# An antibody Fv on the cytoplasmic domain of a cation efflux protein

## The starting interface

The target is the cytoplasmic domain-containing region of a cation efflux protein from Kutzneria sp. CA-103260. The binder is an antibody Fv, a paired heavy (H:) and light (L:) variable domain, numbered sequentially along each chain.

Target sequence: MLEALQASQGLISSEVRGVSVQIEADRVVLHFALWRLTGEVEEDISDMVFELDALRGGHTAVETVIHVGPTDDSWPGRGGRLIYLAKDPAPGW

Starting binder: VH: EVQLVQSGAEVKKPGESLKISCKGSGYRFTSRFIGWVRQMPGKGLEWMGVISPRLGSTRYSPSFQGQVTISADKSISTAYLQWSSLKASDTAMYYCARYPGDVVDNNLDLYIDVWGKGTTVTVSS VL: QSVLTQPPSASGTPGQRVTISCSGSSSSLAGKYVYWYQQLPGTAPKLFIYRNNNRPSGVPDRFSGSKSGTSASLAISGLRSEDEADYYCAARGDSSVSIVFGTGTKVTVL

Every structure and every outcome described here is computed, not measured in the laboratory.

The starting design sits across a helical stretch of the target, roughly G39 to A54, and reaches over to a neighboring strand, V62 to I66, and the loop before it. Two features of this surface stand out. One is acidic: target E42, E43, D44, D47, E51 and D53. The other is hydrophobic: target F50 on the helix, with I45, V49 and I66 nearby.

CDR-H1 and CDR-H2 cover the helix. H:R28 and H:R32 form salt bridges with target E43, and H:R54 does so with D44 and D47. H:F33 and H:V50 pack on F50. CDR-H3 reaches the strand, with H:V103 on I45 and I66 and H:L108 on S46 and V49. CDR-L3 closes the far end, where L:S95 and L:S96 hydrogen-bond to D53.

Each variant is compared with the reference, the best design so far, and replaces it only if predicted to bind better.

## CDR-H2 along the helix

The first variant carries H:R59→W, in CDR-H2. The binder with this mutation is predicted to underperform the reference, which therefore stands. H:R59 packs on target F50 and A54 and forms a salt bridge with D53. In a shifted pose, H:W59 packs on A54 and L55 instead, losing both F50 and D53. The large ring probably fits poorly in the space the arginine occupied.

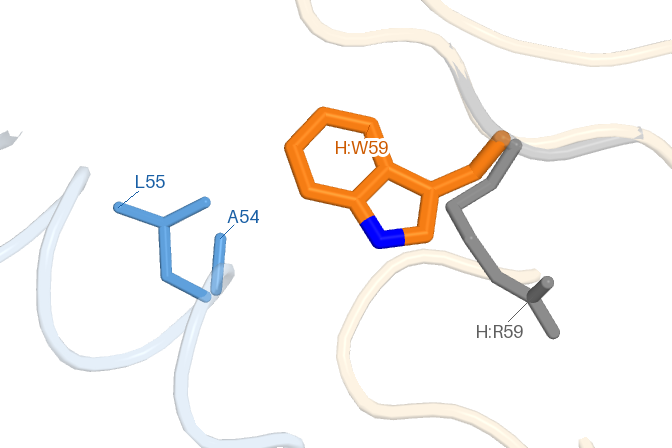
Close-up of H:R59→W near target A54 and L55, with the old side chain in gray, the new one in orange and the target in blue; the old binder is laid onto the new pose. Throughout, dashed lines are the polar contacts of just the one model drawn; the text goes by what most predictions agree on, which may be fewer bonds.

The next variant pairs H:S57→Y with H:R59→H, two mutations in the same loop. Their combined effect on target engagement is predicted to be a reduction relative to the reference, which is kept. H:Y57 retains the serine's hydrogen bond to target E51 and its packing on F50, and adds contacts with E51 and A54. H:H59, however, only grazes F50, D53 and G58, where the arginine had packed and paired its charge. That weaker contact may outweigh the tyrosine's gains, though the pair is not separated.

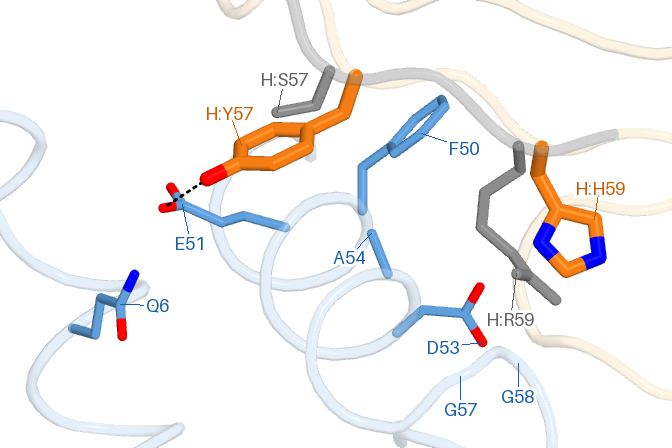
Close-up of H:S57→Y and H:R59→H, with target residues including F50, E51, D53 and A54.

H:L55→D changes a residue closer to the tip of CDR-H2. When introduced into this binder, it is predicted to impair binding severely, and the reference does not change. H:L55 packs on target D47. With aspartate there, the model no longer settles on a reliable placement, so no new contacts can be described. Putting a negative charge beside an acidic residue is a likely cause.

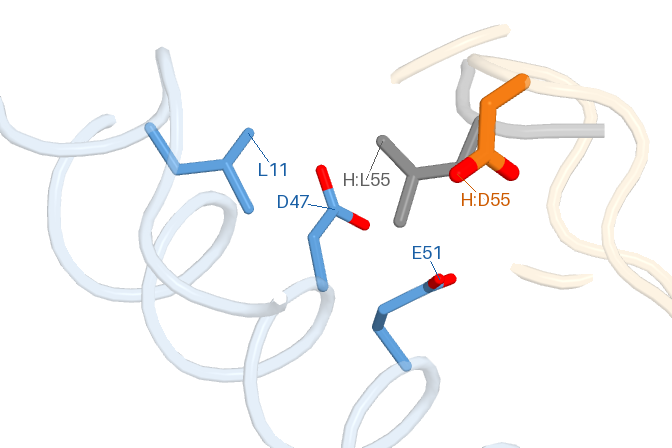
Close-up of H:L55→D with target L11, D47 and E51.

## CDR-L3 and CDR-H1

L:S95→K moves attention to the light chain. The predicted interaction between the target and this variant suffers, and the reference remains in place. L:S95 hydrogen-bonds to target D53 and packs on G58. The lysine makes only loose contact with D53 and the loop from G58 to A61, while neighboring L:S96 loses its contacts with D53 and its side-chain hydrogen bond to the V62 backbone. Opposite charge alone does not rescue the site; the longer side chain probably disturbs a close fit.

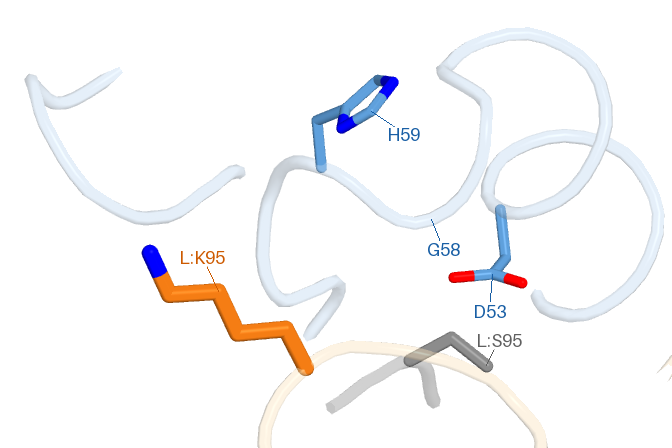
Close-up of L:S95→K with target D53, G58 and H59.

H:F33→S is a mutation in CDR-H1. On this change, predicted binding suffers badly, so the reference holds. H:F33 packs on target S46 and F50, placing an aromatic ring against the helix's main hydrophobic residue. The serine variant has no dependable modelled pose. A small polar side chain cannot replace the ring's hydrophobic surface, which is the likely reason for the loss.

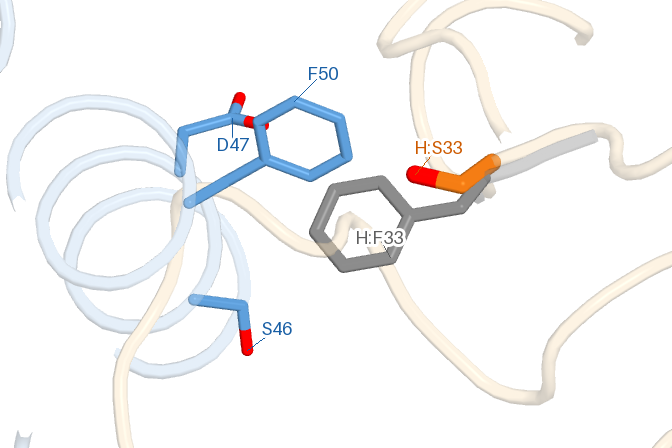
Close-up of H:F33→S with target S46, D47 and F50, the variant laid onto the earlier design's pose.

## Between the heavy-chain loops

This variant combines H:S52→K in CDR-H2 with H:G101→Y in CDR-H3. Following these mutations, the modelled complex shows greatly impaired binding, and neither is carried forward. H:S52 hydrogen-bonds to target D47 and packs on F50; the lysine keeps the packing and forms a salt bridge with D47. H:Y101 packs on S46 but gives up the glycine's backbone hydrogen bond to that residue. Elsewhere, H:S31 no longer packs on E43, H:F33 leaves S46, and L:S96 stops packing on D53. Added bulk may disturb the neighboring loops, but the contacts do not fully explain so large a drop, nor show which mutation matters more.

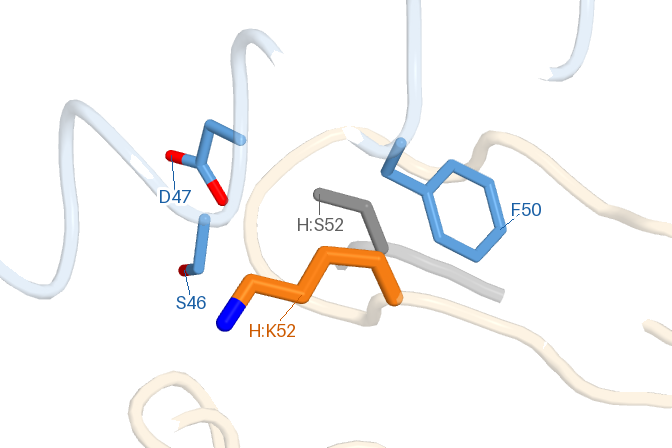
Close-up of H:S52→K with target S46, D47 and F50.

H:S31→K and H:F33→M come together in CDR-H1. The binder with both is predicted to underperform the reference by a wide margin, leaving the reference as it was. H:S31 packs on target E43, and H:F33 on S46 and F50. Neither replacement has a trustworthy placement. Lysine should suit the acidic E43, so loss of the aromatic ring at position 33 is the more plausible problem, although the two changes are not isolated.

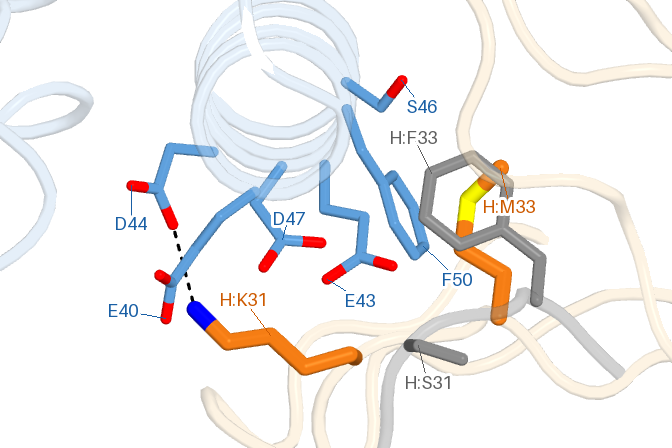
Close-up of H:S31→K and H:F33→M with target residues including E43, S46, D47 and F50.

## CDR-H3 against helix and strand

H:L108→G removes a side chain from CDR-H3. Its effect on target engagement is predicted to be a large reduction relative to the reference, which stays. H:L108 packs on target S46 and V49; the glycine has no lasting contact with the target. The disturbance spreads: H:G101 loses its backbone hydrogen bond to S46, H:N106 its backbone pairing with T64, and H:V103 its packing on I66. The missing hydrophobic side chain probably leaves this part of the loop poorly anchored.

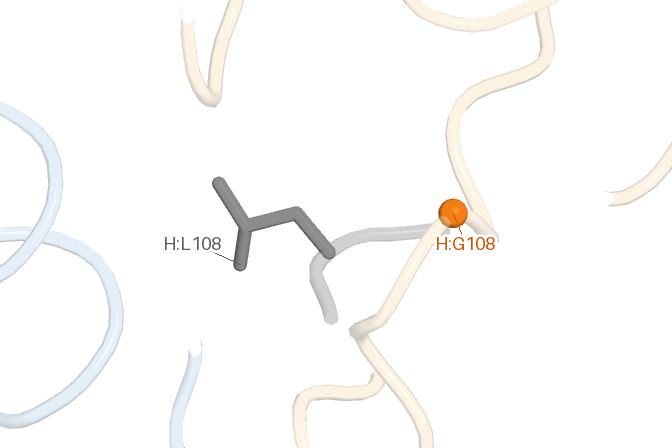
Close-up of H:L108→G, the old binder laid onto the new pose, with no target residue close enough to be drawn.

Another variant joins H:V103→T in CDR-H3 to L:S95→A in CDR-L3. When introduced into this binder, the pair is predicted to impair binding, and the reference is retained. H:V103 packs on target I45 and I66, whereas the threonine touches them, along with S46 and T64, only loosely. L:A95 still packs on G58 but has lost the serine's hydrogen bond to D53. Each change replaces a side chain with one less suited to its partner, a reasonable explanation that does not divide the loss between them.

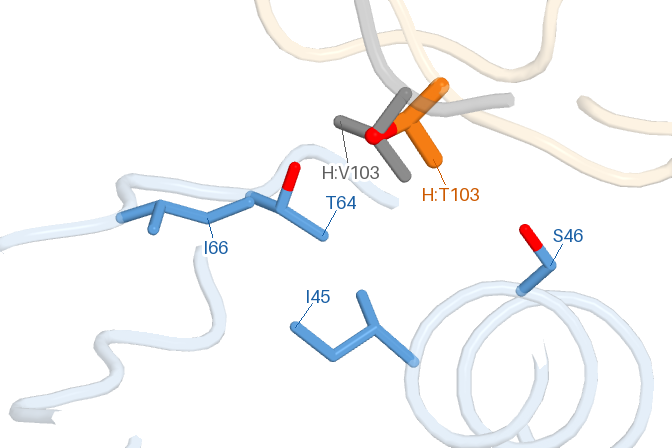
Close-up of H:V103→T with target I45, S46, T64 and I66.

H:V50→Q, at the base of CDR-H2, is combined with H:L108→S. The predicted interaction between the target and this variant suffers heavily, so the reference persists. H:V50 packs on target F50 and H:L108 on S46 and V49. The model offers no secure position for either new side chain. Both mutations put polarity where the binder had hydrophobic packing, which probably hurts, but their shares cannot be told apart.

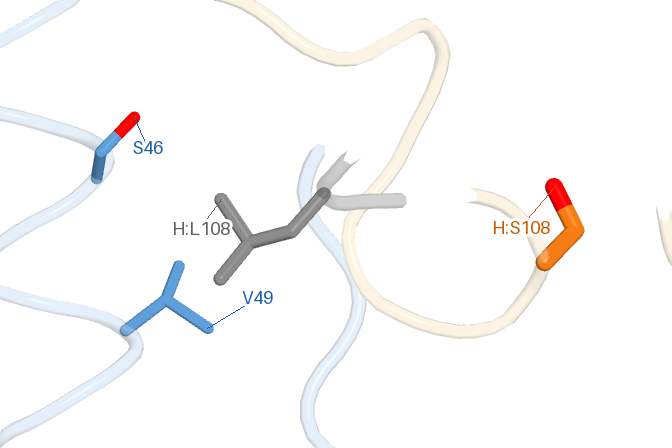
Close-up of H:L108→S with target S46 and V49, the variant laid onto the earlier design's pose.

H:N107→S and H:L108→I are adjacent mutations in CDR-H3. With both in place, predicted binding improves, and this variant becomes the new reference. H:N107 had only brushed target E63 and T64; H:S107 hydrogen-bonds through its side chain to both the backbone and the side chain of T64. H:I108 leaves S46 and V49, packs on E42, I45 and I66, and makes a backbone hydrogen bond to T64. Some earlier bonds disappear, including H:N106's backbone pairing with T64. The new polar contacts and retained hydrophobic character may together compensate, but the pair is not separated.

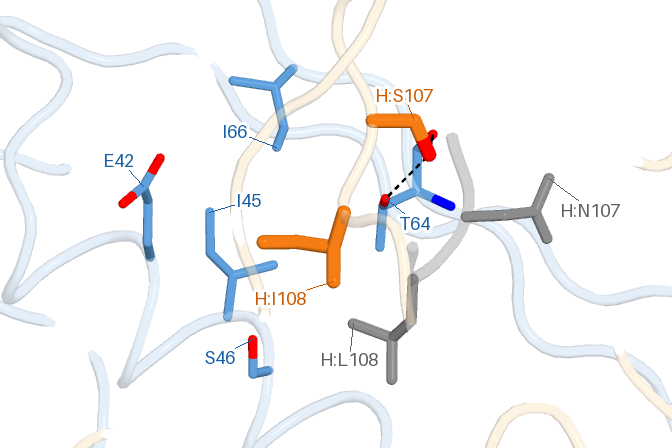
Close-up of H:N107→S and H:L108→I with target E42, I45, S46, T64 and I66, the old binder laid onto the new pose.

## CDR-H2 and its surroundings

H:R59→I returns to CDR-H2. Following this mutation, the binder–target complex shows improved predicted binding, and the isoleucine joins the reference. In the preceding reference, H:R59 packs on target F50 and A54, pairs with D53 and hydrogen-bonds to the G57 backbone. H:I59 gives up the polar interactions but packs on F50, D53, A54 and G58. L:S95 now also packs on H59, and L:S96 gains a backbone pairing with T60. A compact hydrophobic side chain apparently suits this site well enough to offset the lost salt bridge.

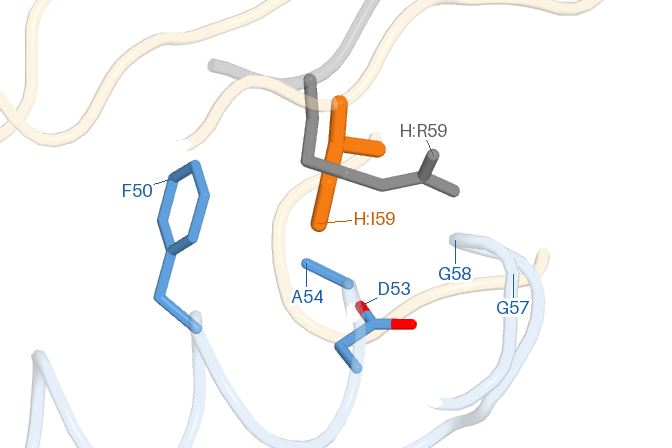
Close-up of H:R59→I with target F50, D53, A54, G57 and G58.

H:F33→M is tried alongside L:S96→V in CDR-L3. The binder with both mutations is predicted to fall far short of the reference, which is unaltered. H:F33 packs on target S46, D47 and F50; the methionine keeps only F50. L:V96 retains the backbone hydrogen bond to D53 and packs on V49 and D53, but the backbone pairing with T60 and the side-chain bond to the V62 backbone are gone. Valine's side chain cannot hydrogen-bond, a probable part of the cost, though the methionine may contribute as much.

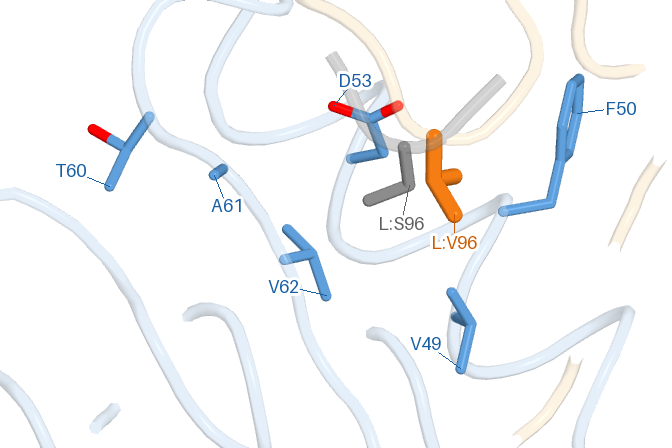
Close-up of L:S96→V with target residues including V49, D53, T60 and V62.

H:F33→N and H:I59→F alter CDR-H1 and CDR-H2 together. Their joint effect on target engagement is predicted to be a steep reduction relative to the reference, and both are dropped. The reference packs H:F33 on target S46, D47 and F50, and H:I59 on F50, D53, A54 and G58. In the variant, neither residue can be placed with confidence. Losing a large hydrophobic side chain at position 33 is a plausible cause, but the larger ring at 59 may also matter.

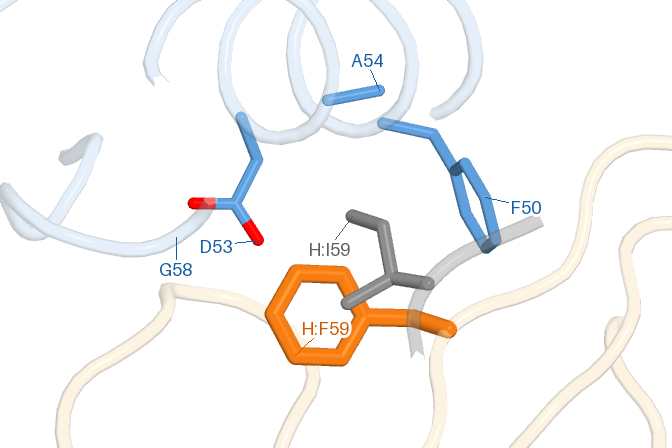
Close-up of H:I59→F with target F50, D53, A54 and G58.

H:I59→V trims the same CDR-H2 residue slightly. When introduced into this binder, it is predicted to impair binding, so isoleucine stays. H:V59 still packs on target F50 and A54 but no longer on D53 or G58. Other contacts fall away too: H:L55 with E51, L:S95 with H59, and the L:R92 salt bridge with E63. The smaller side chain probably fills the site less completely.

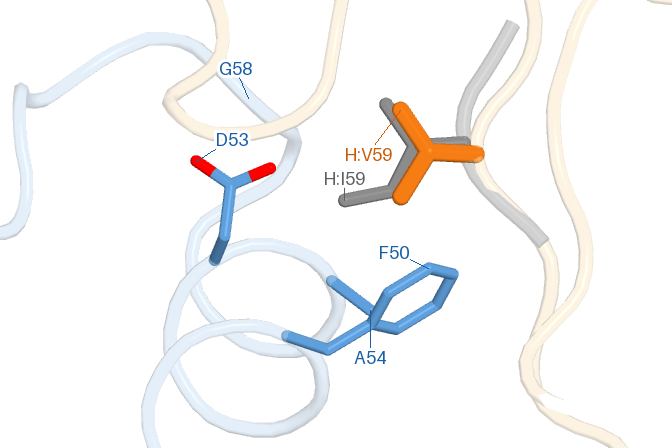
Close-up of H:I59→V with target F50, D53, A54 and G58.

H:I59→P is paired with H:S107→L in CDR-H3. The predicted interaction between the target and this variant suffers greatly, and the reference is not replaced. H:P59 keeps target F50 and A54 but loses D53 and G58. H:L107 packs on E63 in place of the serine's two hydrogen bonds to T64. H:S52 also loses its hydrogen bond to D47. Leucine's side chain cannot make the serine's hydrogen bonds, a likely contributor, but the proline's share is unresolved.

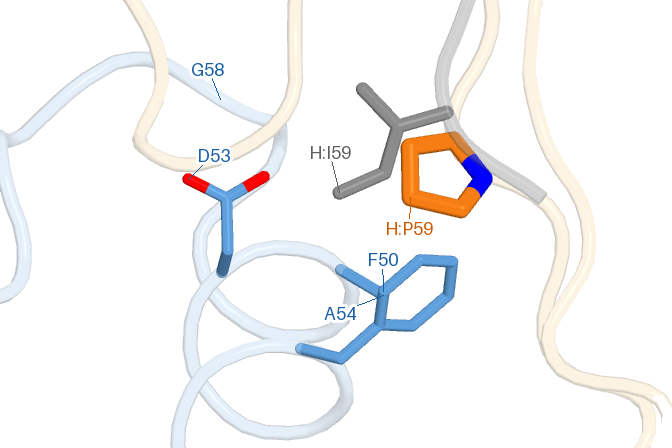
Close-up of H:I59→P with target F50, D53, A54 and G58.

## The light-chain contact and the acidic helix

L:S95→D puts an acid in CDR-L3. With this mutation, predicted binding suffers, and the serine is kept. L:S95 hydrogen-bonds to target D53 and packs on H59. The aspartate instead packs on D53 and G58, bringing like charges close together. L:S96 loses its backbone pairing with T60, and H:I59 its contact with G58. Repulsion between the two acids is the likely reason.

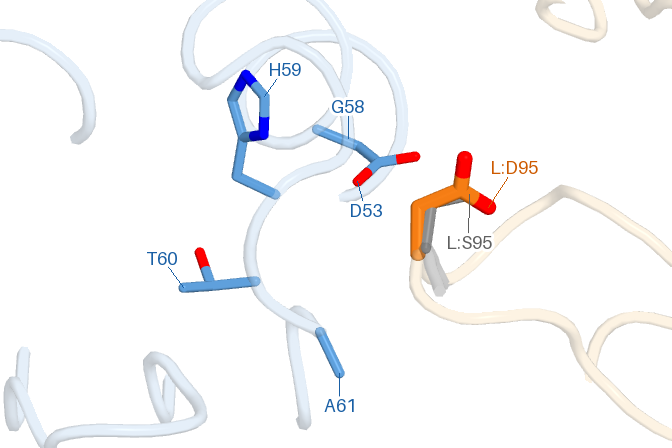
Close-up of L:S95→D with target D53, G58, H59, T60 and A61.

H:S52→A in CDR-H2 accompanies H:G101→L in CDR-H3. Following both mutations, the modelled complex shows improved binding, and the pair enters the reference. H:A52 still packs on target F50 but gives up the serine's hydrogen bond to D47. H:L101 packs on E42 and E43, replacing the glycine's backbone hydrogen bond to S46. H:N106 gains packing on I66, and H:D102 no longer sits close to the like-charged E42. Easing that repulsion may help, but the contribution of each mutation is unknown.

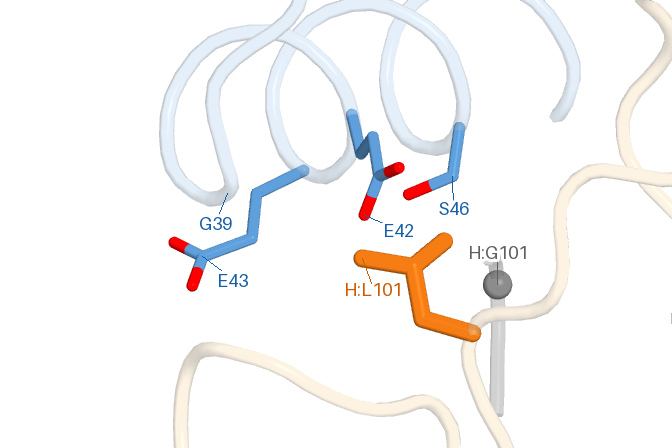
Close-up of H:G101→L with target G39, E42, E43 and S46.

## The final complex

The last reference is the overall best design, predicted to bind far better than the starting one. It carries H:S52→A, H:R59→I, H:G101→L, H:N107→S and H:L108→I, with the light chain unchanged. Its modelled interface is confident.

Final binder: VH: EVQLVQSGAEVKKPGESLKISCKGSGYRFTSRFIGWVRQMPGKGLEWMGVIAPRLGSTIYSPSFQGQVTISADKSISTAYLQWSSLKASDTAMYYCARYPLDVVDNSIDLYIDVWGKGTTVTVSS VL: QSVLTQPPSASGTPGQRVTISCSGSSSSLAGKYVYWYQQLPGTAPKLFIYRNNNRPSGVPDRFSGSKSGTSASLAISGLRSEDEADYYCAARGDSSVSIVFGTGTKVTVL

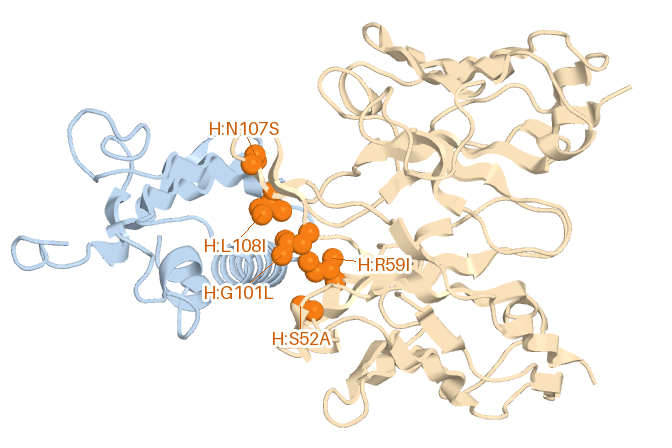
The whole final complex, with the target in pale blue, the binder in pale orange and the side chains that differ from the start shown as orange spheres.

## What this target wants from a binder

The predictions favor hydrophobic side chains around target F50. Position H:33 wants phenylalanine: serine alone is very costly, and the variants with methionine or asparagine also fare far worse, though always with a second mutation. Position H:59 favors isoleucine over arginine and valine. Tryptophan also loses to arginine there, while histidine, phenylalanine and proline appear only in losing pairs. The useful side chain seems to be compact and hydrophobic, yet large enough to reach D53 and G58.

In CDR-H3, position H:108 needs hydrophobic bulk. Glycine is heavily penalized, serine fails in a pair, and isoleucine succeeds beside H:S107, whose small polar side chain can hydrogen-bond to T64. Valine at H:103 suits the nearby isoleucines, but the case against threonine is shared with a second change.

The acidic helix favors the arginines at H:28 and H:54, judging by their modelled salt bridges; neither was varied. Aspartate is best avoided at H:55 and L:95. Positive charge is no cure-all, however: lysine at L:95 also loses. Serine there, small and able to hydrogen-bond to D53, remains the best choice tested. Serine at L:96 likewise supports a polar network, although valine was tried only in a pair.

Positions H:52 and H:101 call for more caution. Alanine with leucine is favored and lysine with tyrosine is strongly disfavored, but no variant separates the two sites.